# Editing a minibinder against a Streptomyces ASCH domain-containing protein

The target was an ASCH domain-containing protein from Streptomyces.

Target sequence: MRKPTVSEPYPVRALTLWQPHASAVAVLGKDIENRGWPPSSFSGGLILVHAGLDTDQAALRQVPRDLELPRGAVVAIARITGAHTDCDGRCSPWADRDSTWHWELSDAVQLPTPVTEVKGRQRLWVPDDPLRRRVAAALPQNAACLASHLRKEPSASTAALPAAPETVIRPARSSACPSTPTK

Starting binder: MEELKAELKRQAETDPDIKQFYDLMLRLLAKGYSDDAVKNIQFYLMSKNNPEALKNLEKYFPK

Co-folded model of the target and the binder:
């Protein structure tokens, strides 16, 4: 077995989403999360995609009927690669026009078996060591480096985030015609 | 579906917003989702996030 290259630790947080939006990140290619608040200094970090107990009824009617919709569960891991404001929703099919912040998500890895019986919290919350270990054990074999990272990250509930670039201010991530935030 | 796909491809040549929806359609079809499931997701996302795109596409979606 190849020894993984030691990488600098990324901070790990969890984010609770209503269904079906958590499953959309996991398997439908949802690359924008719509929030009224920024991810602060967490850009570039990993998030556990946690499906809460609530349902967005309008969205639920529109997803495939065979889409699994776990609740109270971590369903995936993704990365927050950036965030932007002042976007008219043209950065992605998943971006709405009403939210102040569009969080850019990438590299989603679905858990083959969700980690159930997980209570959500508000905002970006810190998963404890048992949760990180359960998620690491549930990752597919081709994500071994990610699983190893989760086992190593300490449970730093209120510890200062790493000194990384704050929210990266850049044009909306649309193809050729970014929405410029000007009035 | 073939009509919707062809129309999205045509509009995507000149409209970057439509190109994003076309690319999503192709990705979902490649993952094996049914025509109806992909249409429903497209309709939902356009209705919610880009209703102007939907105006010229309404006839391709179920009532």
């Amino acid at each position: 077995m190849r020894k993984p290259t030691v990488s600098e630790p990324y901070p790990v947080r969890a984010l609770t989403l209503w269904q079906p939006h958590a499953s959309a990140v996991a398997v439908l290619g949802k690359d924008i999360e719509n929030r009224g608040w920024p991810p602060s200094s967490f850009s570039g970090g990993l998030i556990l995609v946690h499906a809460g107990l609530d349902t967005d009824q309008a969205a639920l009617r529109q997803v495939p009927r065979d889409l699994e919709l776990p609740r109270g569960a971590v369903v995936a891991i993704a990365r927050i690669t950036g965030a932007h404001t002042d976007c008219d929703g043209r950065c992605s099919p998943w971006a709405d026009r009403d939210s102040t912040w569009h969080w850019e998500l990438s590299d989603a890895v679905q858990l083959p078996t969700p980690v159930t019986e997980v209570k959500g919290r508000q905002r970006l919350w810190v998963p404890d060591d048992p949760l990180r270990r359960r998620v690491a054990a549930a990752l597919p074999q081709n994500a071994a480096c990610l699983a190893s990272h989760l086992r190593k990250e300490p449970s730093a509930s209120t510890a200062a985030l790493p000194a990384a670039p704050e929210t990266v201010i850049r044009p909306a991530r649309s193809s050729a015609c970014p929405s410029t935030p000007t009035k | 579906m073939e009509e919707l796909k062809a129309e999205l491809k045509r509009q995507a040549e000149t409209d970057p917003d439509i190109k994003q929806f076309y690319d999503l359609m192709l990705r979902l079809l490649a993952k094996g989702y049914s025509d109806d499931a992909v249409k429903n997701i497209q309709f939902y996302l356009m209705s919610k996030n880009n209703p102007e795109a939907l105006k010229n596409l309404e006839k391709y979606f179920p009532k």

All structures and binding outcomes here were computed, and none was measured.

## 1. Position 17

The starting binder served as the first template, the design to beat. This mutant put arginine in place of Asp17, a second-helix residue salt-bridged to the target's Arg90. It was predicted to bind much more weakly, with no reliable pose. Turning an attraction into like charges probably cost more than this interface could absorb.

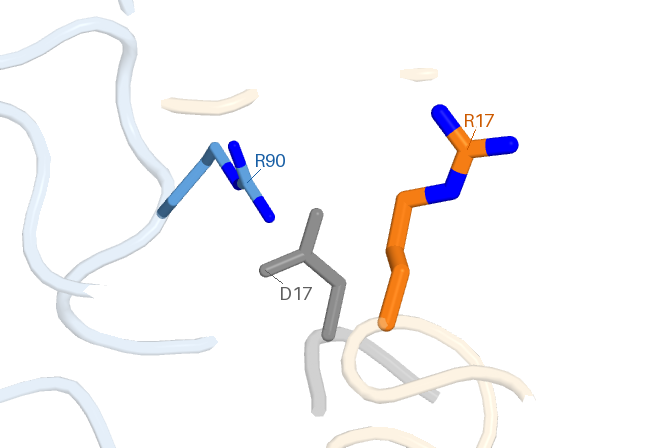
Arginine at 17, overlaid on the template's pose near Arg90, with the old side chain gray, the new one orange and target residues blue. The close-ups each come from a single predicted structure, whose polar contacts are dashed; the text goes by what most predictions agree on, which may be fewer bonds.

## 2. Position 45

Alanine went in place of Leu45, which packed from the third helix against the target's Pro93 and Trp94. Predicted binding was far weaker, and the complex was uncertain. A methyl group presumably covered too little of those rings.

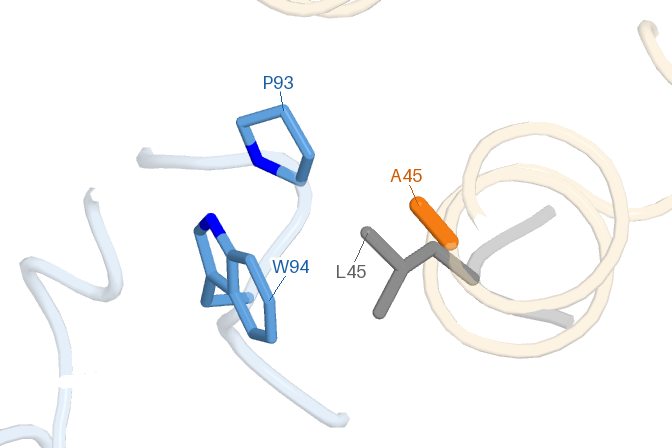
Alanine at 45, overlaid on the template's pose beside the target's Pro93 and Trp94.

## 3. Position 45

Next came isoleucine in place of Leu45, at the same Pro93–Trp94 patch. This too was predicted to bind much more weakly, without a dependable pose. The two residues are equal in size, so shape seemed to matter: isoleucine branches closer to the backbone.

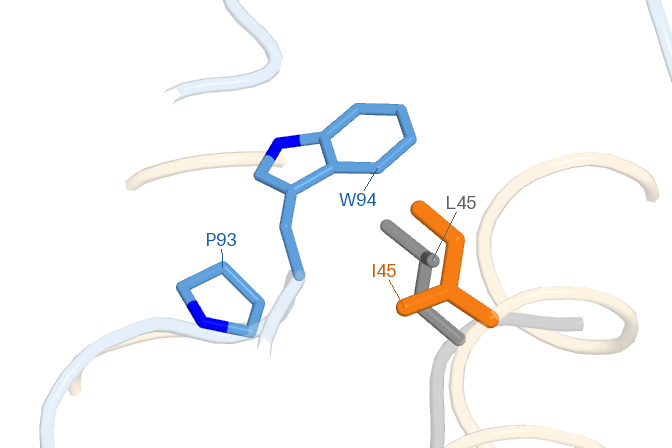
Isoleucine at 45 with the target's Pro93 and Trp94.

## 4. Positions 20 and 24

This mutant had glutamate in place of Gln20 and tyrosine in place of Leu24, both on the second helix. Gln20 had hydrogen-bonded to the target's backbone at Arg90 and Cys91 and packed on Ser92 and Pro93, while Leu24 touched Pro93 and Trp94. Much weaker binding was predicted, with no convincing placement. Either the added charge or the bulky ring could have been responsible.

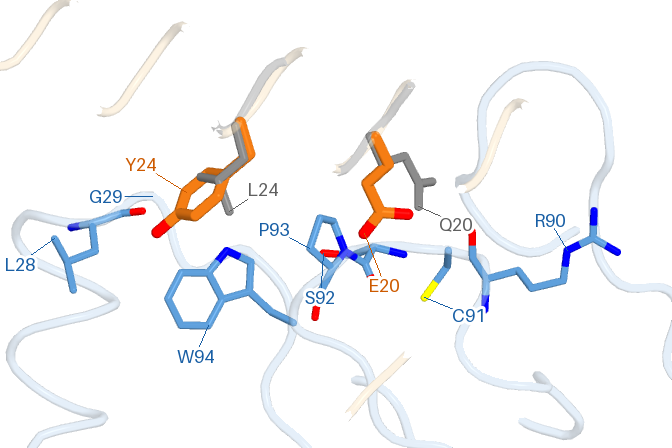
Glutamate at 20 and tyrosine at 24, overlaid on the template's pose near target residues Arg90 to Trp94.

## 5. Positions 17 and 40

Arginine in place of Asp17, the partner of the target's Arg90, was combined with isoleucine in place of Asn40, which rested on the target's Gln62. The pair was predicted to bind far more weakly, and its pose was unresolved. Arginine alone had done the same, so little could be learned about isoleucine.

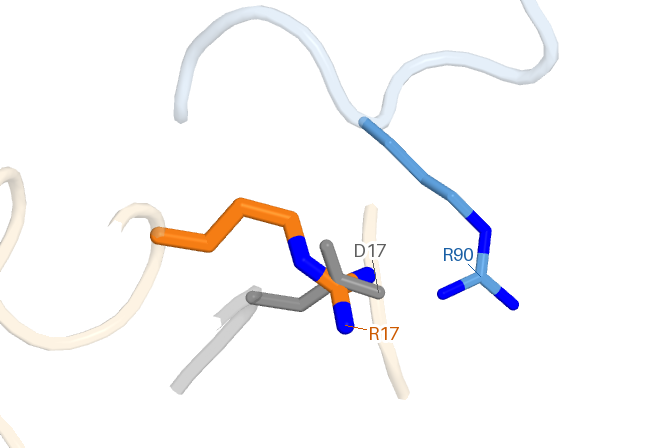
Arginine at 17 with the target's Arg90.

## 6. Positions 31 and 37

The edits were arginine in place of Lys31, which grazed the target's Val27, and glycine in place of Ala37, which packed on its Pro64. The mutant was predicted to bind more weakly. Arg31 packed on Val27 and hydrogen-bonded to its backbone, but Gly37 lost Pro64 and only brushed Gln62. That loss, or glycine loosening the third helix, may have outweighed the new bond.

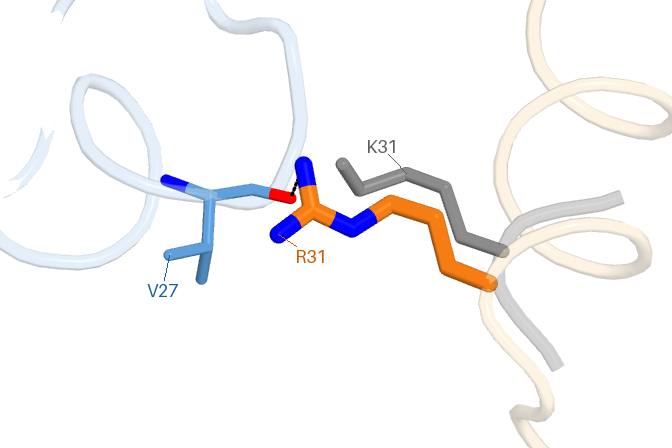
Arginine at 31 with the target's Val27.

## 7. Positions 24 and 31

Here lysine in place of Leu24, which lay on the target's Pro93 and Trp94, accompanied arginine in place of Lys31, near its Val27. Binding was predicted to be much weaker, and no trustworthy pose emerged. A charge on that nonpolar patch was the likelier cause, though it was not tested alone.

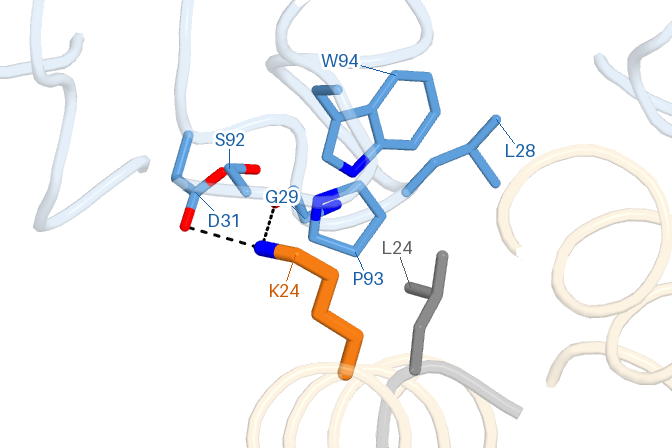
Lysine at 24 near the target's Leu28, Pro93 and Trp94.

## 8. Positions 20 and 45

Isoleucine went in place of Gln20, which hydrogen-bonded to the target's Arg90 and Cys91, and valine in place of Leu45, over Pro93 and Trp94. The prediction was for weaker binding. The pose shifted, and Ile20 packed on Arg90, Ser92 and Pro93 without the hydrogen bonds. Val45 still reached both rings, but the earlier substitutions for leucine made it a reasonable suspect.

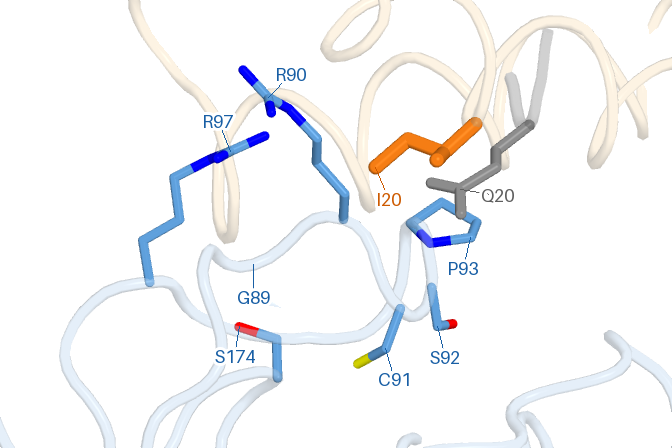
Isoleucine at 20 near the target's Arg90, Ser92 and Pro93.

## 9. Position 21

This mutant carried arginine in place of Phe21, whose ring packed on the target's Pro93. It was predicted to bind far more weakly and could not be placed reliably. A flexible, charged chain was probably a poor replacement for a flat ring against proline.

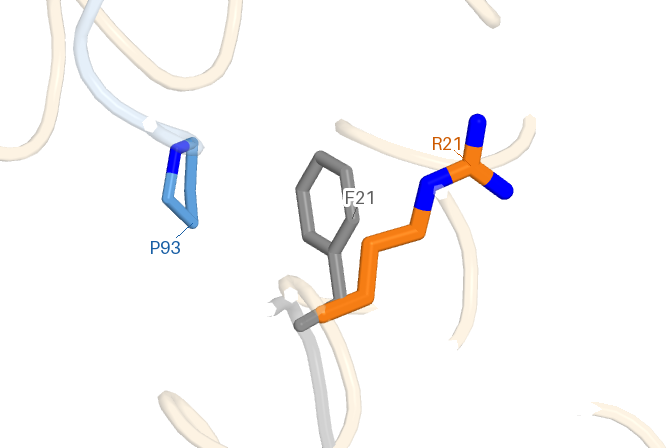
Arginine at 21, overlaid on the template's pose beside the target's Pro93.

## 10. Position 49

Methionine was tried in place of Asn49, a third-helix residue that hydrogen-bonded to the backbone of the target's Pro93 and touched Ala95 and Asp96. Much weaker binding was predicted, with the pose in doubt. Methionine lacks the amide, which likely anchored this target loop.

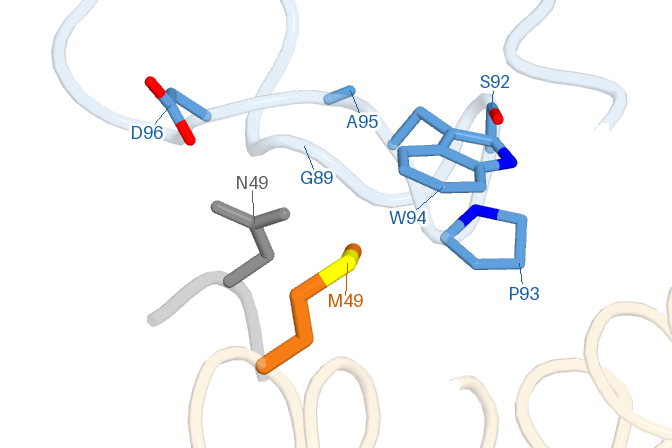
Methionine at 49 near the target's Pro93, Ala95 and Asp96.

## 11. Positions 20 and 21

Isoleucine in place of Gln20 was paired with histidine in place of Phe21. The old residues both packed on the target's Pro93, and Gln20 also bonded to the backbone of Arg90 and Cys91. This mutant was predicted to bind much more tightly and became the template.

Ile20 packed on Ser92 and Pro93, His21 kept a ring on Pro93, and the binder's Asn49 lost its packing on Ala95. The glutamine's hydrogen bonds were evidently dispensable here, but these contacts did not explain so large a gain, and neither edit could be credited alone.

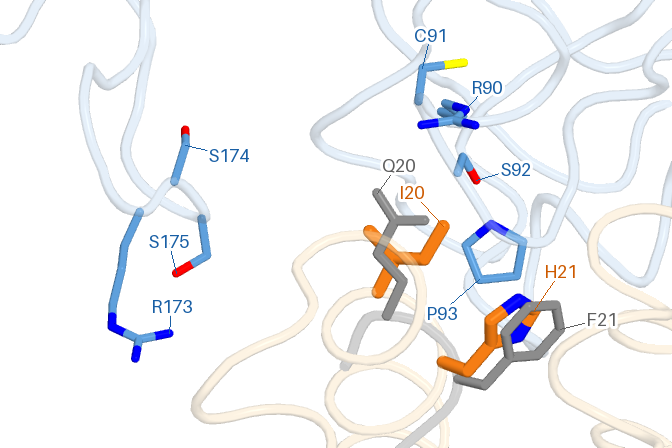
Isoleucine at 20 and histidine at 21 beside target residues Arg90 to Pro93.

## 12. Positions 20 and 33

The new template received tyrosine in place of Ile20, which touched the target's Ser92 and Pro93, and isoleucine in place of Tyr33. That loop tyrosine packed on the target's Leu28 and Pro64 and now also hydrogen-bonded to the Val27 backbone. Predicted binding was far weaker, with no credible pose. Crowding at 20 and lost contacts at 33 were both plausible causes.

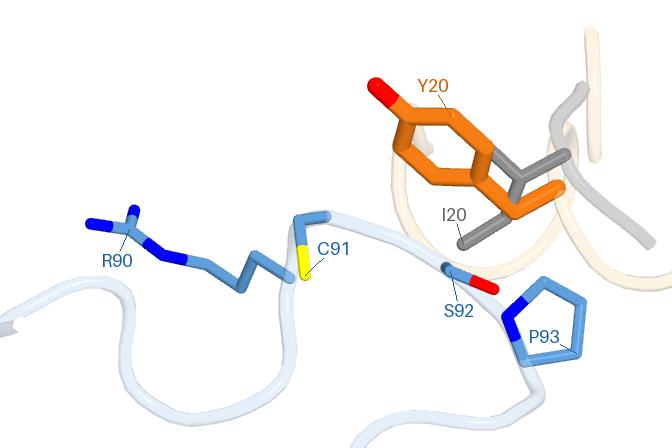
Tyrosine at 20 beside target residues Arg90 to Pro93.

## 13. Position 33

Phenylalanine in place of Tyr33 removed only the hydroxyl from the residue contacting the target's Val27, Leu28 and Pro64. The mutant was predicted to bind much more weakly. The ring still packed on Leu28 and Pro64, but the bond to Val27 was gone, suggesting that the hydroxyl mattered greatly.

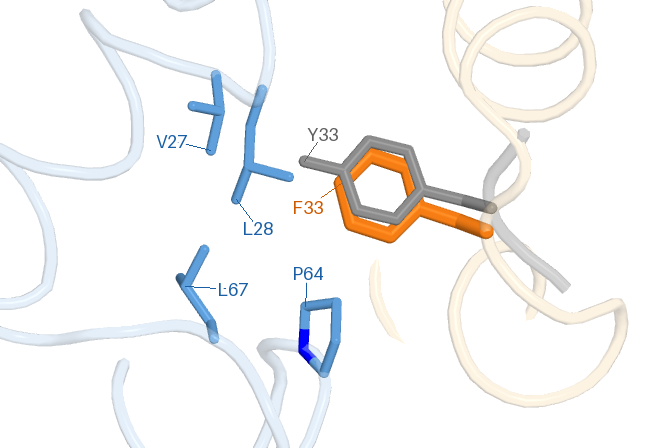
Phenylalanine at 33 with the target's Val27, Leu28 and Pro64.

## 14. Positions 17 and 52

Threonine went in place of Asp17 and valine in place of Glu52, on the fourth helix. In this template the two acids paired with the target's Arg90 and Arg97, respectively. The mutant was predicted to bind far more weakly. Thr17 merely packed on Arg90, and Val52 made no lasting contact. Losing both salt bridges without replacement probably accounted for the drop.

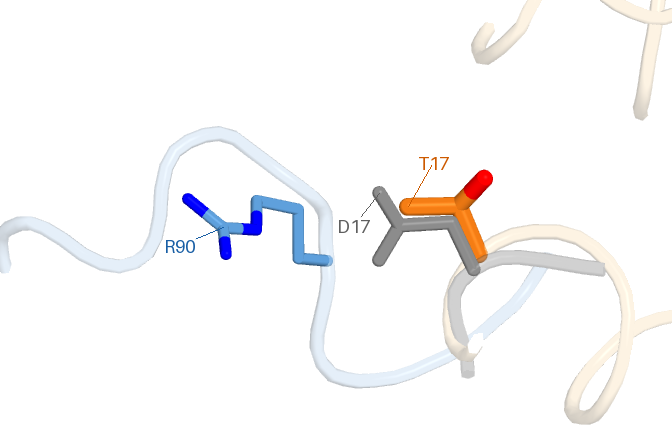
Threonine at 17 with the target's Arg90.

## 15. Positions 44 and 52

This mutant combined serine in place of Tyr44, which packed on the target's Ala59 and Gln62, with aspartate in place of Glu52, the partner of its Arg97. Much weaker binding was predicted, and the pose was unreliable. Both edits shortened a contacting side chain, and either might have left it out of reach.

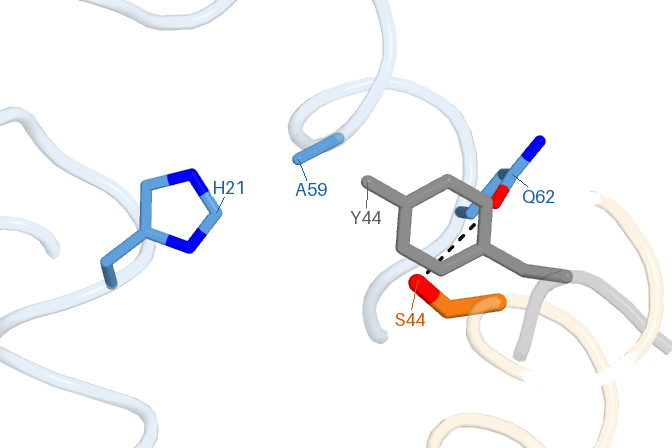
Serine at 44 near the target's His21, Ala59 and Gln62.

## 16. Position 17

Arginine in place of Asp17, the salt-bridge partner of the target's Arg90, was now tried alongside Ile20 and His21. It was predicted to bind more tightly and was kept. Arg17 formed a salt bridge and a backbone hydrogen bond with the target's Asp88 and packed on Arg90, despite the nearby positive charges of Arg90 and Arg97. Since the same edit had weakened the starting design's predicted binding, the changes at 20 and 21 may have seated the helix so that arginine could reach Asp88.

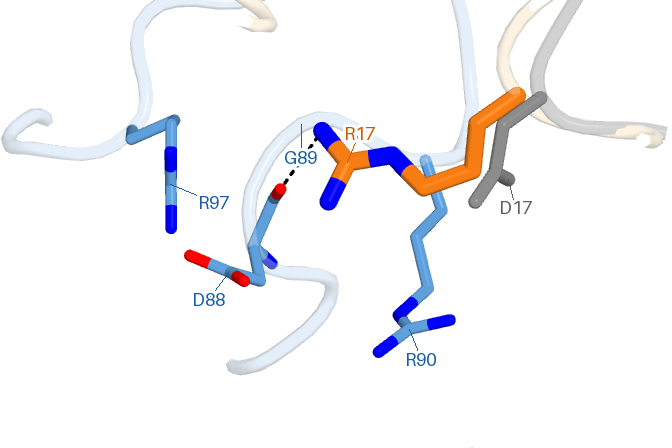
Arginine at 17 with the target's Asp88, Arg90 and Arg97.

## What this target wants

The best design carried Arg17, Ile20 and His21. It had a confidently modelled interface and was predicted to bind much more tightly than the starting binder.

Final binder: MEELKAELKRQAETDPRIKIHYDLMLRLLAKGYSDDAVKNIQFYLMSKNNPEALKNLEKYFPK

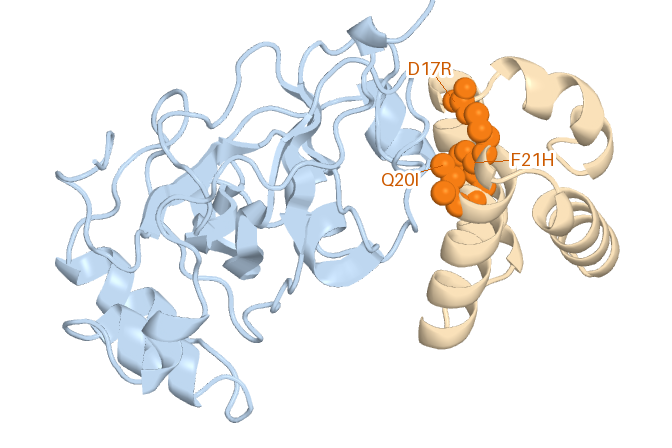
The final complex, with the target pale blue, the binder pale orange and the changed side chains as orange spheres.

The predictions favored close packing around the target's Pro93 and Trp94: leucine at binder positions 24 and 45, and isoleucine at 20 together with a histidine ring at 21. On the other patch, they favored tyrosine at 33, its ring on the target's Leu28 and Pro64 and its hydroxyl on the Val27 backbone. The binder's Leu28, Ala37, Asn40, Ile41 and Tyr44 completed that surface, though none was tested alone.

Polar contacts surrounded this packing. The binder's Asn49 bonded to the target backbone at Gly89, Ser92 and Ala95, while Lys48 and Glu52 paired with the target's Asp96 and Arg97. Position 17 seemed to need a charge with a partner: aspartate for Arg90 or, once 20 and 21 had changed, arginine for Asp88.

The predictions argued against smaller or β-branched residues at 45, arginine at 21, methionine at 49 and losing the hydroxyl at 33. Less certainly, because the edits came in pairs, they disfavored charged or bulky residues at 20 and 24 and shorter side chains at 37, 44 and 52.